The binder covers a face of a CSD domain-containing protein from Pedobacter, where strands bearing exposed phenylalanines are bordered by loops that offer nonpolar side chains, backbone hydrogen-bonding groups and a tyrosine.

Target sequence: MRKGTIIHIDQSVGFGFIQDENEQEITFCLNLNENLSAGDLVEFKIELTAYGLTATNLRLLLHI

The binder is an antibody Fv, with a heavy chain (HC) and a light chain (LC).

Starting design: VH: EVQLVQSGAEVKKPGESLKISCKGSGLGFDEGPVGWVRQMPGKGLEWMGIINLSNSNTRYSPSFQGQVTISADKSISTAYLQWSSLKASDTAMYYCARLVPGDDPRDIEIYWGQGTLVTVSS VL: QSVLTQPPSVSGAPGQRVTISCTGSSSNMGAYKIVHWYQQLPGTAPKLLIYGKKTRPSGVPDRFSGSKSGTSASLAITGLQSEDEADYYCQSWDSSLKTGVFGGGTKLTVL

All structures and binding effects here are computed predictions, not experimental findings. Binder residues carry HC or LC, and all others belong to the target. Numbering runs sequentially along each chain, without an antibody scheme. Each variant is made from, and compared with, the best design so far, called the incumbent.

## LC W93S

Would the LC W93S variant bind the target better or worse than the starting design? Neither; it is predicted to bind about the same.

In CDR-L3, tryptophan rests against target Q11 and S12. Serine instead touches D10 and hydrogen-bonds to the Q11 backbone, while LC Q91 trades its hydrogen bond to S12 for packing. The new polar contact may offset the lost ring. The starting design remains the incumbent.

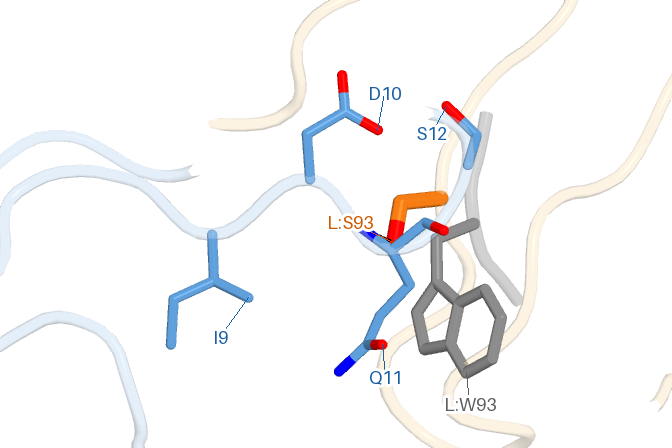
LC W93S is shown beside target I9, D10, Q11 and S12, with the old side chain gray, the new one orange and target residues blue. Here and below, any dashes link polar atoms that lie close in one sampled model; some don't hold up in repeat predictions, and the text doesn't count them.

## HC G32A and HC N57L

How would HC G32A together with HC N57L affect complex formation? It is predicted to be disfavoured.

The CDR-H1 glycine grazes target C29 and Y51, and the CDR-H2 asparagine hydrogen-bonds to the N31 backbone and lies against N33. The variant cannot be placed reliably on the target. Leucine cannot supply that hydrogen bond, and alanine may restrict the loop, but their effects cannot be separated. Neither swap is kept.

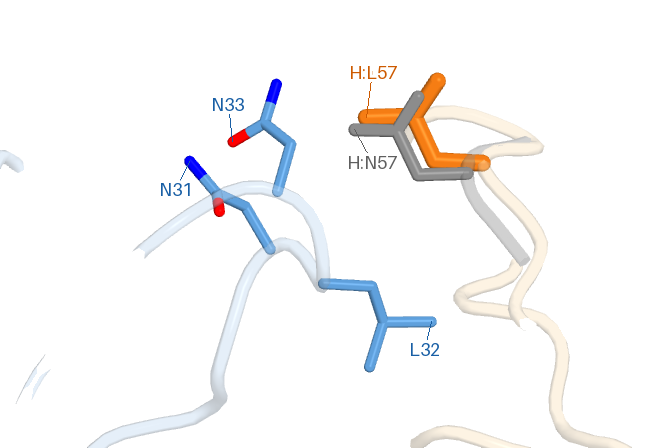
HC N57L is shown with target N31, L32 and N33.

## HC N52H

Does the HC N52H variant bind less well than the incumbent? Yes, it is predicted to bind less well.

This CDR-H2 asparagine hydrogen-bonds to the backbone of target L30 and leans on L32. With histidine, no dependable arrangement of the complex emerges. Histidine can also form hydrogen bonds, but its larger ring may not suit the spacing this backbone sets. Asparagine stays.

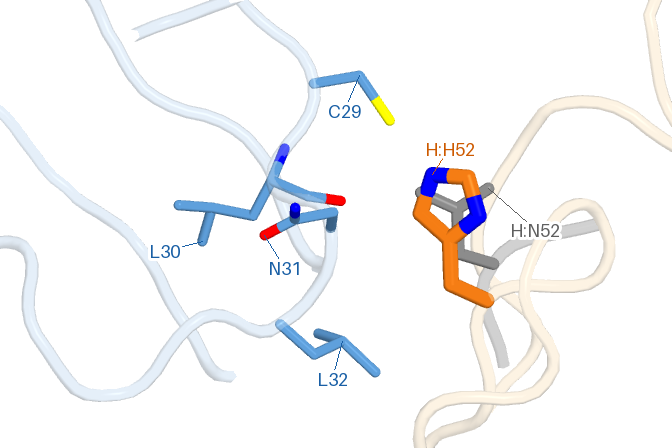
HC N52H is shown with target C29, L30, N31 and L32.

## HC I50L

Would HC I50L compromise the binder's hold on the target? Unlikely; the modelled hold stays about the same.

At this CDR-H2 position, isoleucine and leucine both nestle against target V13 and L32, as might be expected of equally sized nonpolar groups. Elsewhere, HC P105 gains contact with F17, and HC R59 loses its hydrogen bond to the L32 backbone. The incumbent is unchanged.

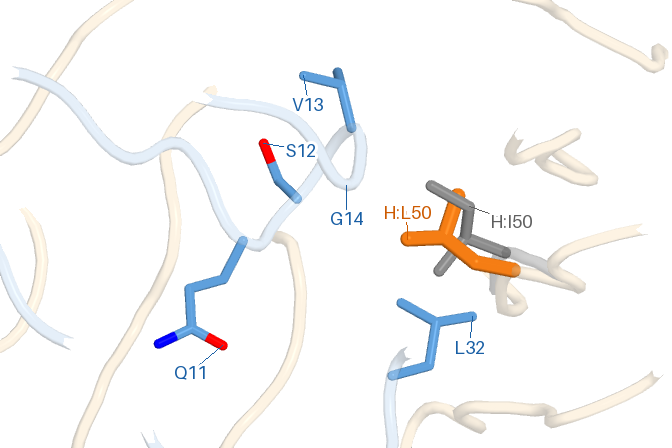
HC I50L is shown with target Q11, S12, V13, G14 and L32.

## HC N57W

Does the HC N57W variant improve binding? No, the prediction is a regression.

Tryptophan replaces the CDR-H2 asparagine that bonds to the target N31 backbone, and the resulting complex is too uncertain to show new contacts. Both variants that replace this asparagine fare worse, which suggests that a small amide suits the site, although only this one isolates the position. The swap is dropped.

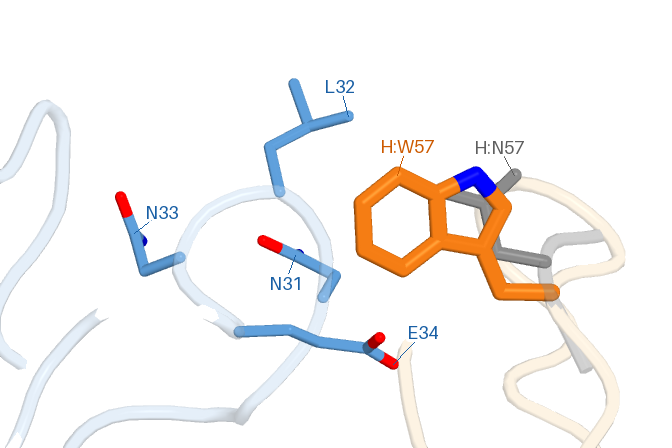
HC N57W is shown with target N31, L32, N33 and E34.

## HC P33F

Would the HC P33F variant bind better or worse than the incumbent? Far better, according to the prediction.

In CDR-H1, proline contacts target V13, G14, F15 and C29. Phenylalanine gives up V13, keeps the others and extends to L30 and L32. Its broad ring probably covers this largely nonpolar patch more fully. Among other shifts, HC L27 meets target Y51 and HC P105 forms a backbone hydrogen bond with T27, while HC L99 loses contact with F15. This variant becomes the incumbent.

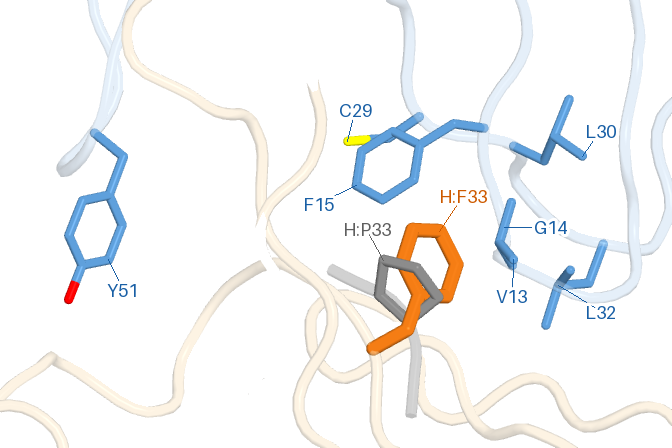
HC P33F is shown with target V13, G14, F15, C29, L30, L32 and Y51.

## HC L99P

What would HC L99P do to complex formation? It is predicted to favour it.

The CDR-H3 leucine sits against target V13, whereas proline reaches both V13 and F15. Further along, HC R106 gains a salt bridge with E25 and contact with F17, and HC P105 meets E25 but loses its bond to T27. Proline restricts the backbone, so it may help by shaping the whole loop. The swap joins HC P33F in the incumbent.

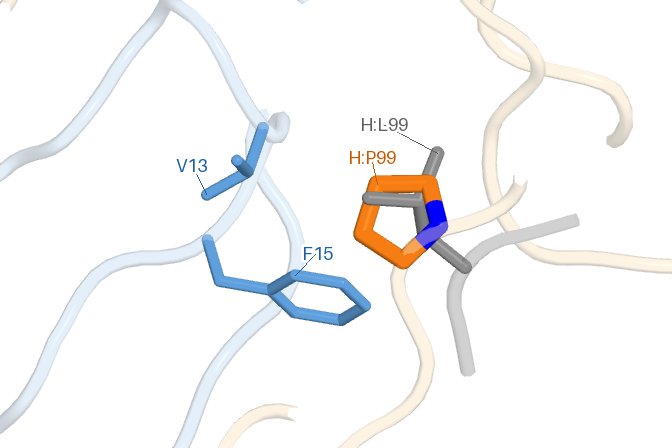
HC L99P is shown with target V13 and F15.

## HC V100E

Does the HC V100E variant bind less well than the incumbent? Yes, its predicted binding is far weaker.

Valine in CDR-H3 lies against target Y51, which glutamate only brushes. The hydrogen bond from HC R98 to that tyrosine disappears, as does one from LC Y51 to target D10. A charged carboxylate is probably a poor substitute for a nonpolar surface beside the aromatic ring. Valine stays.

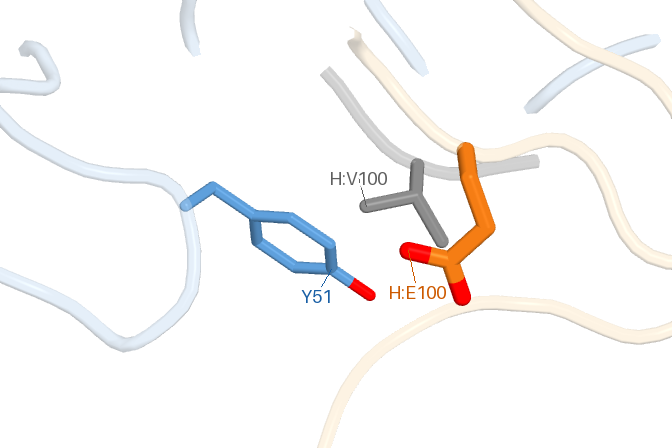
HC V100E is shown with target Y51.

## HC I51N

Would HC I51N loosen the binder's hold? Probably not; the hold is expected to stay about the same.

Both isoleucine and asparagine make only glancing contact with target L32, and no other contacts change. Although its CDR-H2 neighbours engage the target, this side chain seems to contribute little to the interface. The swap is not carried forward.

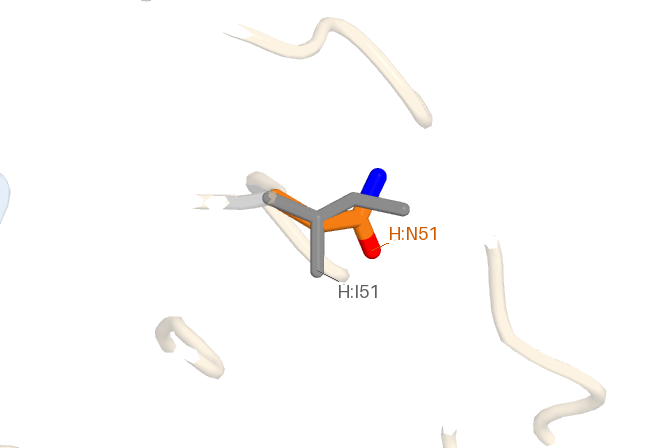
HC I51N is shown with no target residue near enough to be drawn.

## HC I50Y

Is the HC I50Y variant an improvement in binding? No, it is a large predicted regression.

Isoleucine fits against target V13 and L32, but the tyrosine variant has no trustworthy placement. Since leucine is tolerated here, the likely explanation is that the space accepts a medium aliphatic group but not a bulky ring tipped with a hydroxyl. The incumbent stands.

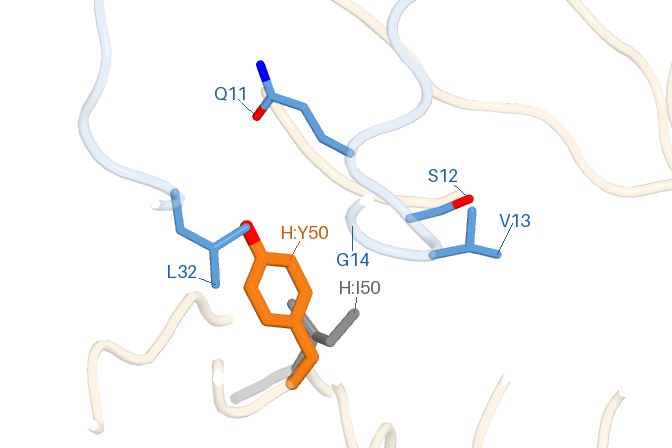
HC I50Y is laid onto the earlier design's pose, with target Q11, S12, V13, G14 and L32.

## LC K33T and LC W93Y

Would a variant with LC K33T and LC W93Y bind better or worse than the incumbent? It is predicted to bind better.

In CDR-L1, lysine has no consistent target contact, and threonine just skims H8. In CDR-L3, tyrosine retains tryptophan's contacts with Q11 and S12, adds I9 and D10, and hydrogen-bonds to Q11. Elsewhere, HC I108 gains V13, LC Y32 loses a backbone hydrogen bond to H8, and HC D104 approaches the like-charged E25.

Tyrosine's combination of ring and hydroxyl plausibly suits this polar stretch, but neither swap is tested alone, so the gain belongs to the pair. Both enter the incumbent.

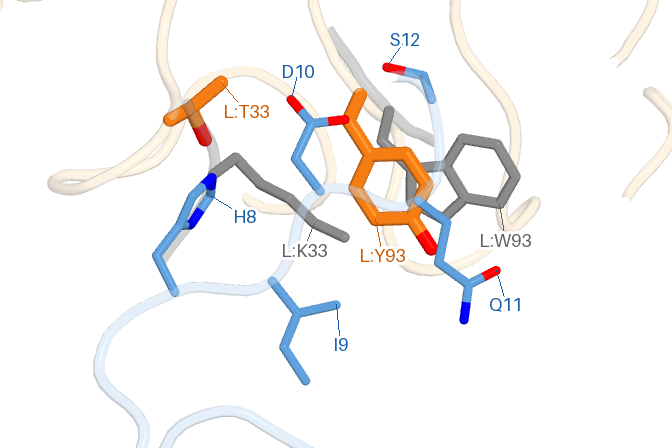
LC W93Y and LC K33T are shown with target H8, I9, D10, Q11 and S12.

## HC I110H

How would HC I110H affect complex formation? The complex is predicted to form less readily.

Isoleucine and histidine alike scarcely reach target V13 from this CDR-H3 position, so direct contacts do not explain the result. LC Y93 does lose its hydrogen bond to Q11, hinting that the more polar ring may disturb neighbouring parts of the binder. Isoleucine stays.

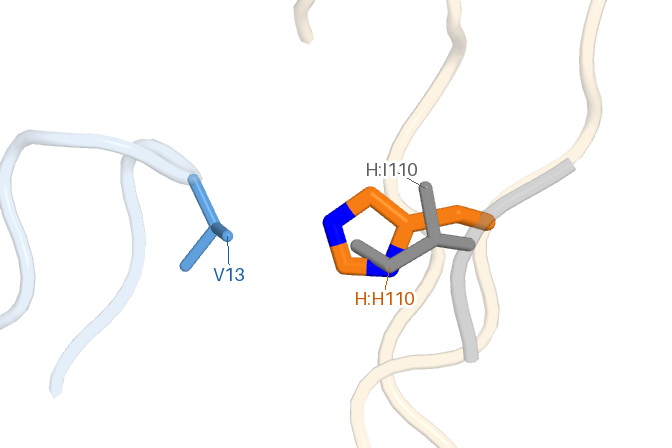
HC I110H is shown with target V13.

## LC T33I

Does the LC T33I variant bind less well than the incumbent? Yes, far less well in the prediction.

Isoleucine, like threonine, only grazes target H8. Next door, LC Y32 exchanges its packing against H8 for a backbone hydrogen bond and gains A38. LC H36 bonds to D10, while HC I108 loses F15. These mixed changes do not explain so large a drop, but they caution against assuming that a peripheral position is free to vary. Threonine stays.

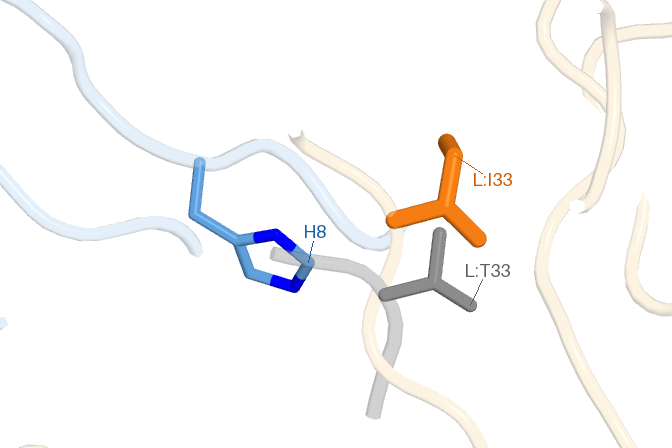
LC T33I is shown with target H8.

## HC P99G

Would HC P99G compromise the binder's hold? Yes, it is expected to weaken it severely.

In the incumbent, this CDR-H3 proline presses against target V13. Glycine loses that contact and only brushes F15, and the hydrogen bond from LC Y93 to Q11 also goes. Glycine offers neither the nonpolar surface of leucine and proline nor proline's rigidity, and both losses may matter. The swap is dropped.

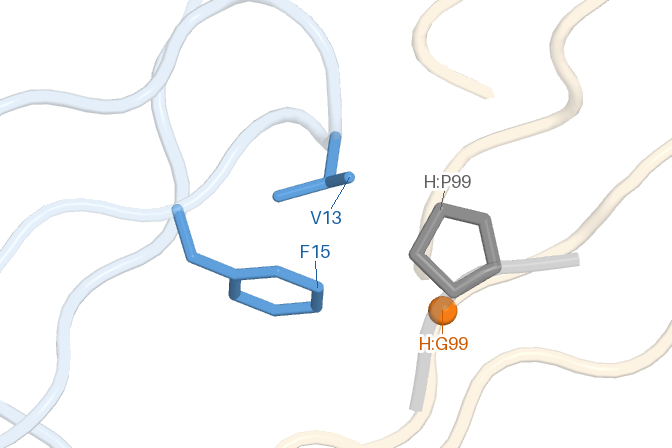
HC P99G is shown with target V13 and F15.

## LC T33D and LC Y93W

Does combining LC T33D with LC Y93W improve binding? No, the computed outcome is a large regression.

Aspartate makes no lasting target contact. Tryptophan covers Q11 and S12 but lacks tyrosine's reach to I9 and D10 and its hydrogen bond to Q11. LC Y32 loses I7 and H8, and HC I108 loses V13. New hydrogen bonds from LC H36 and LC Y51 to D10 apparently do not compensate. Either swap could be responsible, especially as LC position 33 is sensitive on its own. Neither is kept.

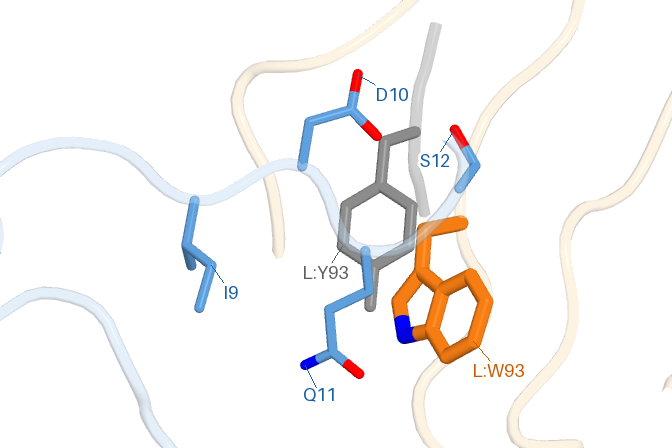
LC Y93W is shown with target I9, D10, Q11 and S12.

## What the target wants

The best design in the series carries HC P33F, HC L99P, LC K33T and LC W93Y. It is predicted to bind far better than the starting design, and its interface is modelled with confidence.

Final design: VH: EVQLVQSGAEVKKPGESLKISCKGSGLGFDEGFVGWVRQMPGKGLEWMGIINLSNSNTRYSPSFQGQVTISADKSISTAYLQWSSLKASDTAMYYCARPVPGDDPRDIEIYWGQGTLVTVSS VL: QSVLTQPPSVSGAPGQRVTISCTGSSSNMGAYTIVHWYQQLPGTAPKLLIYGKKTRPSGVPDRFSGSKSGTSASLAITGLQSEDEADYYCQSYDSSLKTGVFGGGTKLTVL

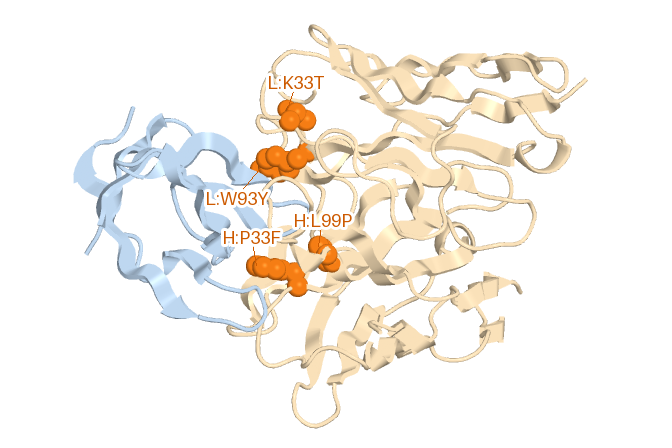
The whole final complex is shown with the target pale blue, the binder pale orange and the side chains that differ from the start as orange spheres.

The predictions favour a closely fitted nonpolar centre over target V13, F15, C29 and L32. Phenylalanine at HC 33 gives the clearest single gain. HC 50 suits isoleucine or leucine, and HC 99 does best with proline, in a loop that brings HC R106 to target E25. Target Y51 is best served by nonpolar HC V100 alongside a hydrogen bond from HC R98.

Around that centre, the predictions favour small amides at HC 52 and HC 57, where asparagines bond to the backbone of target L30 and N31. Along the target stretch from H8 to S12, they favour tyrosine at LC 93 paired with threonine at LC 33.

They argue against bulky rings at HC 50, HC 52 and HC 57, glutamate at HC 100 and glycine at HC 99. Positions with little direct contact also need care: HC 51 tolerates asparagine, but histidine at HC 110 and especially isoleucine at LC 33 weaken predicted binding.